How does a small helical protein hold on to a surface where greasy side chains lie among charged ones? It has to cover the nonpolar patches without leaving the charges stranded, away from both water and partners. That is the problem posed by this site on a ubiquitin-like protease family profile domain-containing protein from Mytilus.

Target sequence: MNTDTLRCIIGCDQVLSQQVIGIFAADEIPKKIPFFPIAFILNTDDRKQPGSHWLSIYLPSAHKAEFFDSYGHSPSFYSRKLQDVFNINQMTVIHNRKRLQSSYSNTCGYYCIFYLMCRCRKMEMGDIVKDFSHDYDVNDIYVSDLISYIFPSCL

Starting minibinder: MRRVLRRLLRSLLDELLAGGMNPEDIIEAAKEILRDPEVRRKFQEQRERFGFDIDDEEDREFLAVLFYFYIRRRRR

Co-folded model of the target and the binder:
Amino acid sequence: MNTDTLRCIIGCDQVLSQQVIGIFAADEIPKKIPFFPIAFILNTDDRKQPGSHWLSIYLPSAHKAEFFDSYGHSPSFYSRKLQDVFNINQMTVIHNRKRLQSSYSNTCGYYCIFYLMCRCRKMEMGDIVKDFSHDYDVNDIYVSDLISYIFPSCL
Amino acid sequence: MRRVLRRLLRSLLDELLAGGMNPEDIIEAAKEILRDPEVRRKFQEQRERFGFDIDDEEDREFLAVLFYFYIRRRRR
């Protein structure tokens, strides 16, 4: 899933369009956040790179950051720049530890959209992640089919 | 059906209704969609994948919401 597809999907969903402030490369994360709650989507690569993986960030307040990764890694696994943005803003960072996505698929953008659709509608990270199975291939098909049904014009 | 999916579909339905969507229009759109045999086949696949119970009225509404988005959002 590319940036244009993510933008298309966000624009089709009223809740996402109101809370998602942008789609950023790892070196483009805004230093100041104007309001809360907000969300954004990150690429793990800097803007001069081809982009390898999508992550979702949700900031319910000035003091807390929720880092969602379909592979279940922490922010520091990918880049010190990601961790430093949250440290500079004195945010408590939480992240999901359960891996959802298989290593063979390119479905990370589908997980990001699904997560934010739920989270921006006030569902909690733990509940969203818990509903996924331990079978990564089942999860990949589940999330890609669901998002494809909801946003067919973007896919 | 998974609990989070149920909450998401409930929210999406409520948003459509708050935007002025008539509940009967969603049901009629679903009936129209199911007249096409290929759409019916896809309906059965999604029932199995997402765990919809067609004997449950609420689950039928959720399926209708999915197919409403599938048809309506394909336009323009």
């Amino acid at each position: 899933m590319n940036t244009d597809t993510l933008r298309c999907i966000i624009g089709c969903d009223q809740v996402l369009s109101q809370q998602v402030i942008g789609i950023f490369a790892a070196d483009e994360i805004p230093k100041k956040i104007p309001f809360f709650p907000i969300a954004f989507i990150l690429n793990t690569d800097d803007r001069k790179q081809p982009g390898s993986h999508w992550l979702s960030i949700y900031l319910p307040s000035a003091h807390k950051a929720e880092f969602f990764d379909s592979y279940g890694h922490s922010p520091s696994f990918y880049s010190r720049k990601l961790q430093d943005v949250f440290n500079i803003n004195q945010m408590t960072v939480i992240h999901n530890r359960k891996r959802l996505q298989s290593s063979y698929s390119n479905t990370c953008g589908y997980y990001c959209i699904f997560y934010l659709m739920c989270r921006c509608r006030k569902m909690e990270m733990g509940d969203i992640v818990k509903d996924f199975s331990h079978d990564y291939d089942v999860n990949d098909i589940y999330v890609s089919d669901l998002i494809s049904y909801i946003f067919p014009s973007c896919l | 059906m998974r609990r989070v999916l149920r909450r998401l579909l409930r929210s999406l339905l409520d948003e459509l209704l708050a935007g002025g969507m008539n509940p009967e229009d969603i049901i009629e759109a679903a009936k129209e969609i199911l007249r096409d045999p290929e759409v019916r086949r896809k309906f059965q696949e999604q029932r199995e994948r997402f765990g919809f119970d067609i004997d449950d009225e609420e689950d039928r509404e959720f399926l209708a919401v999915l197919f409403y988005f599938y048809i309506r959002r394909r336009r323009r």

All structures and outcomes here are computed, and none has been checked by experiment.

The binder has 76 residues, so higher numbers always belong to the target. Its helix 1 lies across target F114, C118 and D131, helix 3 runs beside Y142 and Y149, and helix 4 meets I150 and P152. Each design mutates the current lead, initially the starting sequence, and is compared with it.

Q: What happens with V4I+L12M, both in helix 1?

A: The design ranks worse. Isoleucine keeps the valine's contacts with target F114, C118, I128 and D131 and also reaches M123 and D127, while methionine meets M117 just as leucine does. The contacts do not explain the decline, but touching more of the target evidently guarantees nothing.

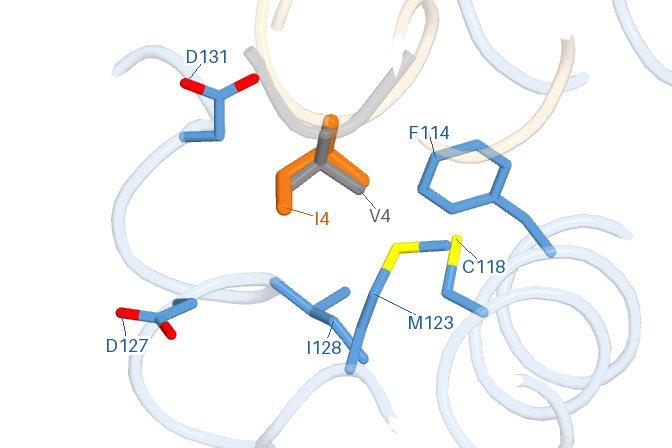
V4I beside target F114, C118, M123 and D131, with the old side chain gray, the new one orange and target residues blue. In every panel, a dashed line is a polar contact in that particular model; the text goes by what most predictions agree on, which may be fewer bonds.

Q: How does E15S+Y70H, in helices 1 and 4, fare?

A: It is predicted to weaken binding greatly. Serine removes the binder glutamate's negative charge from beside target D13 but gives up its salt bridge to R121, which instead hydrogen-bonds to binder S11. Histidine stays against Y149 and loses the tyrosine's contact with P152. Either loss could matter.

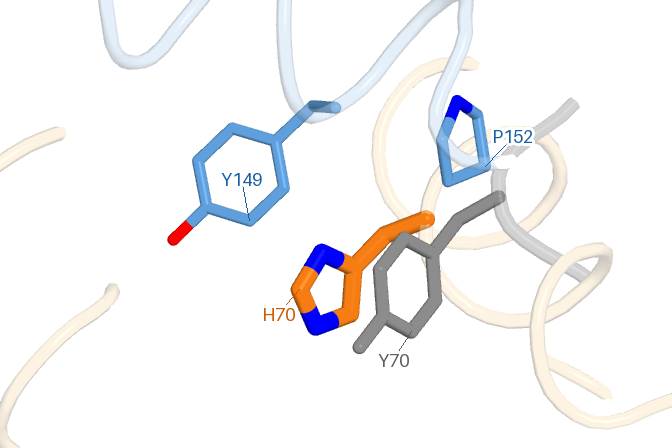
Y70H with target Y149 and P152.

Q: What about V39L+K42V in helix 3?

A: This design ranks better and becomes the current lead. Binder position 39 has no lasting target contact either way. K42 only grazes target Y149, whereas valine rests against it, plausibly a better nonpolar partner for the ring. Binder F50 also gains Y149, and L66 gains L146, though neither mutation can be credited alone.

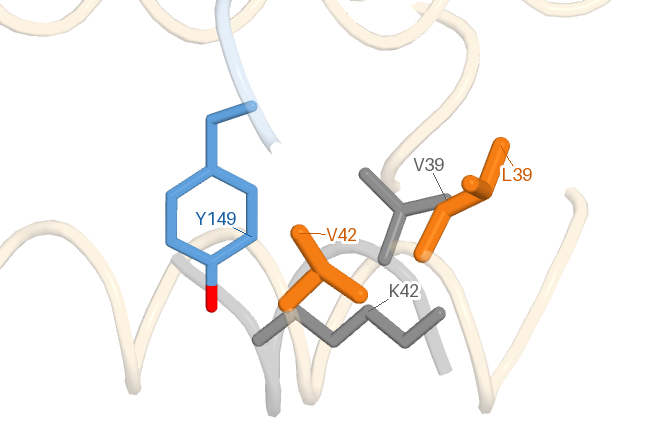
K42V and V39L with target Y149.

Q: Now take R49K+F50W, further along helix 3. Which way does it go?

A: It ranks far worse. Lysine preserves the salt bridge to target D145, and tryptophan meets Y142, D145, L146 and Y149, as phenylalanine does. Binder Y70 loses a backbone hydrogen bond to Y149, while Q46 gains a hydrogen bond there. These contacts explain little, although the larger ring may fit less comfortably.

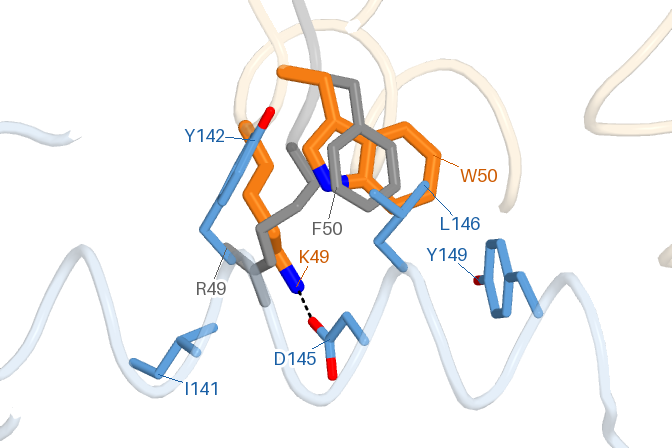
F50W and R49K among target I141, Y142, D145, L146 and Y149.

Q: What does R3H+R73Y do at the binder's two ends?

A: Predicted binding weakens sharply. H3 loses the backbone hydrogen bond to target D131. In helix 4, tyrosine keeps P152 and gains a backbone bond with S153, but lacks the arginine's contact with F151 and its hydrogen bond to the I150 backbone. A rigid ring may be unable to follow where a long, flexible donor reaches.

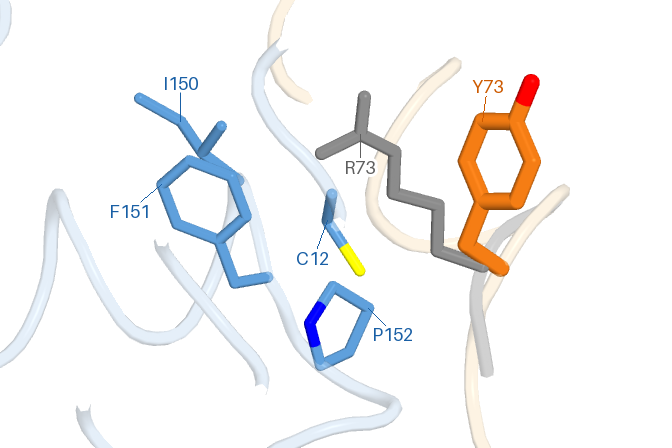
R73Y with target C12, I150, F151 and P152.

Q: And R2K+R35T+L66V, spread over helices 1, 2 and 4?

A: The design ranks far worse. Binder R2 lies against target D131 and Y142, but lysine only brushes D131. L66 covers L146, Y149 and I150, while the shorter valine scarcely reaches Y149, probably leaving that nonpolar patch underfilled. Binder position 35 makes no stable target contact in either form.

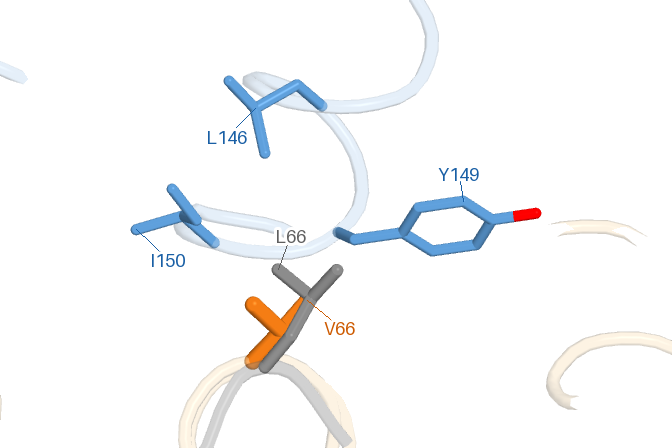
L66V with target L146, Y149 and I150.

Q: Where does S11L+E45G, in helices 1 and 3, land?

A: Far below the current lead. Leucine lies against target R121, which serine hardly touches, and glycine removes the glutamate's hydrogen bond to Y149. Binder L66 also loses L146 and I150, suggesting that a local gain comes with poorer seating elsewhere.

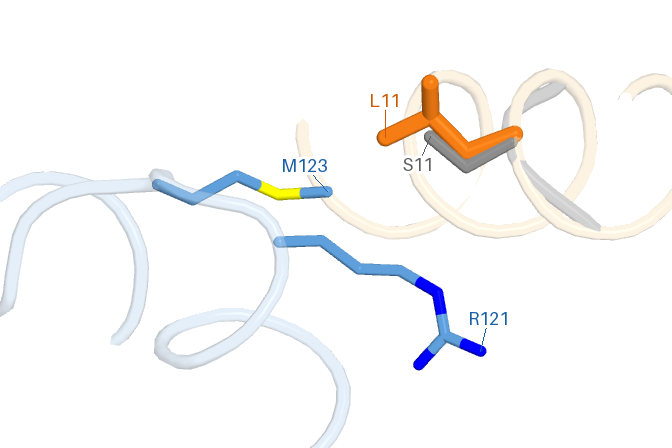
S11L with target R121 and M123.

Q: Suppose we change rings in helices 3 and 4 with F50Y+F69H?

A: Binding is predicted to weaken. Y50 forms hydrogen bonds to the backbone of target Y142 and L146, but no longer lies against D145 or Y149. Binder position 69 trades I150 for P152, and R73 loses its bond to I150. Polar groups must shed water to enter an interface, so the new bonds may not repay their cost.

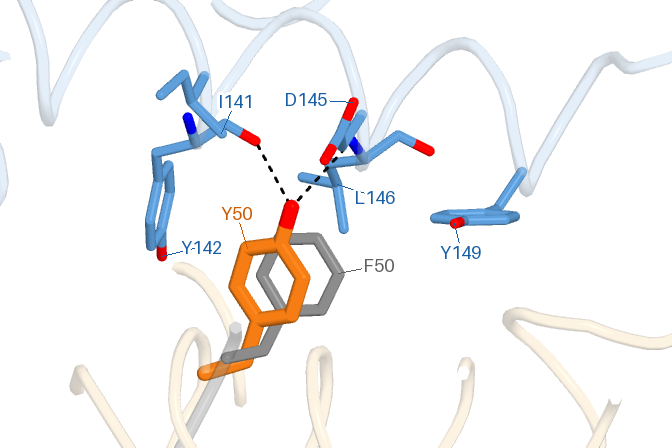
F50Y among target Y142, D145, L146 and Y149.

Q: What follows from S11M+V42T, in helices 1 and 3?

A: A much worse ranking. Methionine reaches target R121, as leucine does at this position, and binder L66 again loses L146. Threonine resembles valine in shape but replaces a methyl with a hydroxyl, and it only skims Y149. Bulk at binder position 11, polarity at 42, or both may be responsible.

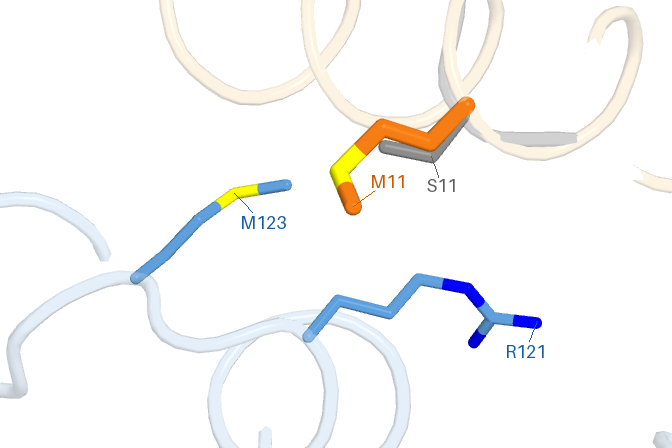
S11M with target R121 and M123.

Q: How about the helix 3 neighbours E45G+Q46M?

A: They are predicted to strengthen binding, and both join the current lead. Glycine gives up the hydrogen bond to target Y149, while methionine takes glutamine's place against that residue. A flexible, sulfur-bearing chain plausibly suits an aromatic ring better than an amide does. E45G also appears in the far worse design with S11L, so its companion seems to matter.

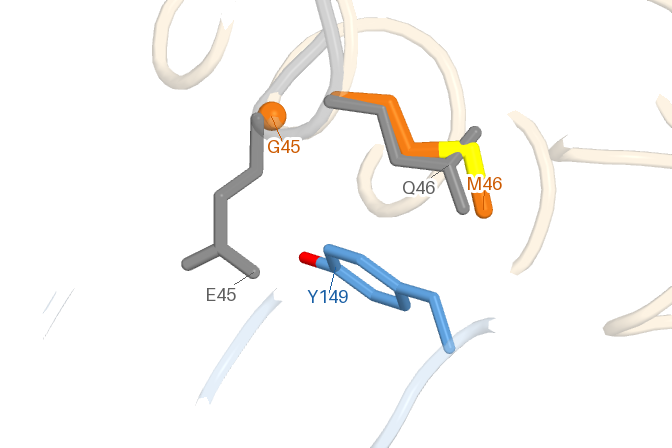
Q46M and E45G with target Y149.

Q: What do you expect from Y70F+R76Q, in helix 4 and the tail?

A: The ranking is essentially unchanged, and the current lead stays. Phenylalanine keeps the tyrosine's contacts with target Y149 and P152, including the backbone bond to Y149, so the hydroxyl looks dispensable. Glutamine largely lets go of S153, which the arginine touches, with no evident net cost.

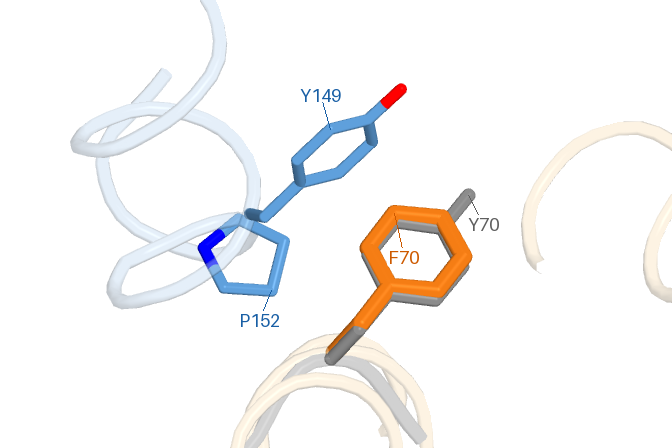
Y70F with target Y149 and P152.

Q: Within helix 4, what is the effect of L66E+R73L?

A: The design ranks far worse. Glutamate keeps target Y149 but loses L146 and I150, nonpolar residues that offer a charge little. L73 retains P152 but loses F151, and its hydrocarbon side chain cannot replace the arginine's hydrogen bonds to the backbone of target C12 and I150.

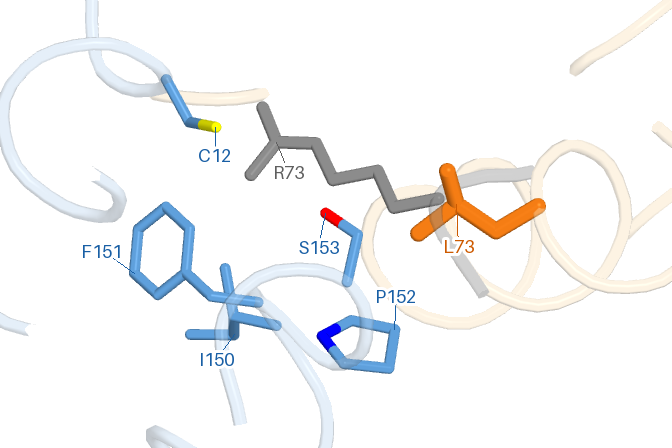
R73L with target C12, I150, F151, P152 and S153.

Q: What if helices 1 and 4 take R3Y+R7W+Y70R?

A: Predicted binding is much weaker. Y3 keeps the backbone bond to target D131, and W7 spreads beyond M123 to C118 and R121. Yet binder V4 loses C118 and L8 loses R121, so tryptophan may simply displace its neighbours. Arginine at binder position 70, like histidine, keeps Y149 but loses P152.

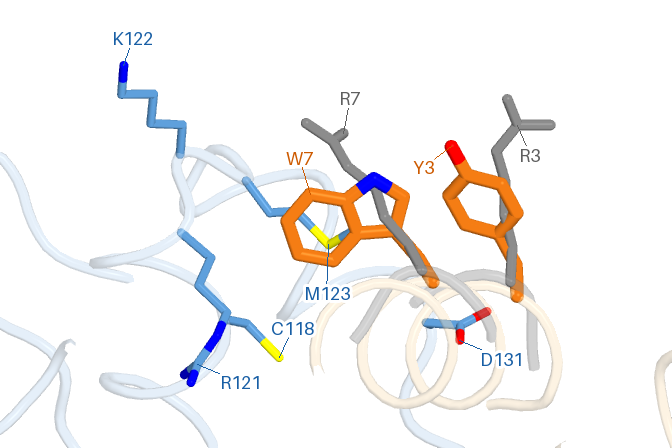
R7W and R3Y with target C118, R121, M123 and D131.

Q: How does E15F+R49N, in helices 1 and 3, compare?

A: It ranks far worse. Binder F15 touches target Q14 but cannot pair with R121 as glutamate does. Asparagine, short and neutral, loses the arginine's contact with I141 and its salt bridge to D145. Removing both charge pairs is a likely cause, though their shares cannot be separated.

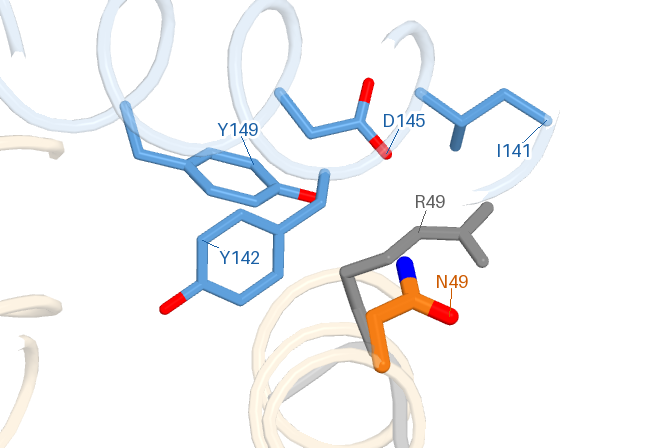
R49N with target I141, Y142, D145 and Y149.

Q: Consider R7E+M21V+F69L, in helix 1, a loop and helix 4. What happens?

A: The design ranks better and takes over as the current lead. E7 touches target M123 as arginine does, despite the reversed charge, and binder position 21 still has no lasting target contact. Leucine only grazes Y149 and I150, where phenylalanine rests against I150. The contacts do not account for this gain.

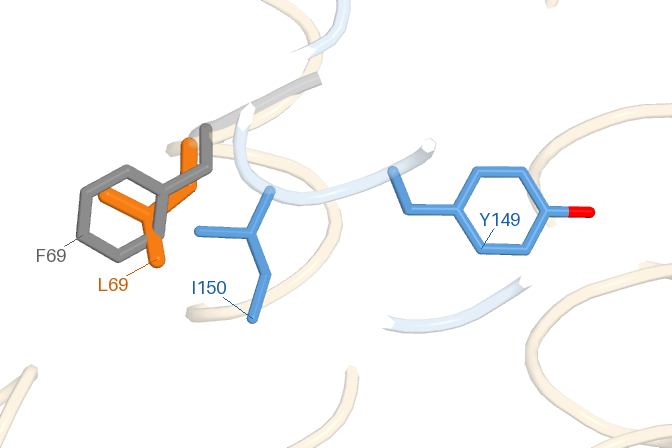
F69L with target Y149 and I150.

Q: What comes of M46L+R73H, in helices 3 and 4?

A: It is predicted to weaken binding substantially. Leucine stays against target Y149, as methionine does. Histidine touches target C12, I150, F151 and P152 but lacks the arginine's hydrogen bond to the I150 backbone, and binder L66 loses L146. Every replacement of R73 loses that bond, which suggests it matters, although each comes with another mutation.

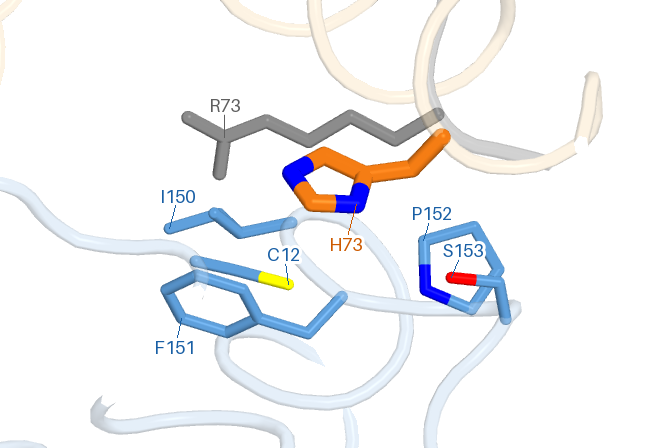
R73H with target C12, I150, F151, P152 and S153.

The best design overall carries R7E+M21V+V39L+K42V+E45G+Q46M+F69L. It ranks far better than the start, and its interface is predicted with confidence.

Final sequence: MRRVLRELLRSLLDELLAGGVNPEDIIEAAKEILRDPELRRVFQGMRERFGFDIDDEEDREFLAVLFYLYIRRRRR

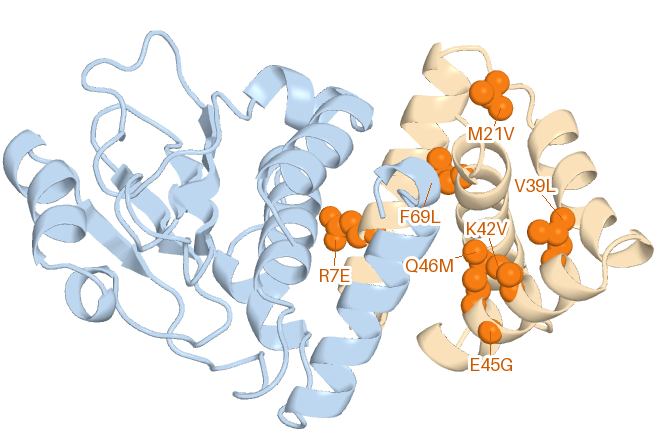
The final complex, with the target pale blue, the binder pale orange and side chains that differ from the start as orange spheres.

So what does this target want? The predictions favor well-fitted nonpolar side chains: binder V4 and L8 over target F114 and C118, V42 and M46 against Y149, F50 among Y142, L146 and Y149, and L66 on L146 and I150. At binder position 70, either tyrosine or phenylalanine spans Y149 and P152. Around these, they favor specific polar partners: backbone bonds from the binder's first residues to D131, binder E15 paired with R121, R49 paired with D145, and R73 bonded to the I150 backbone.

Because the mutations come in groups, the cautions are inferences. The predictions favor keeping both salt bridges and the arginine at binder position 73, and avoiding added bulk at 7, 11 and 50, a shorter or charged residue at 66, and histidine or arginine at 70.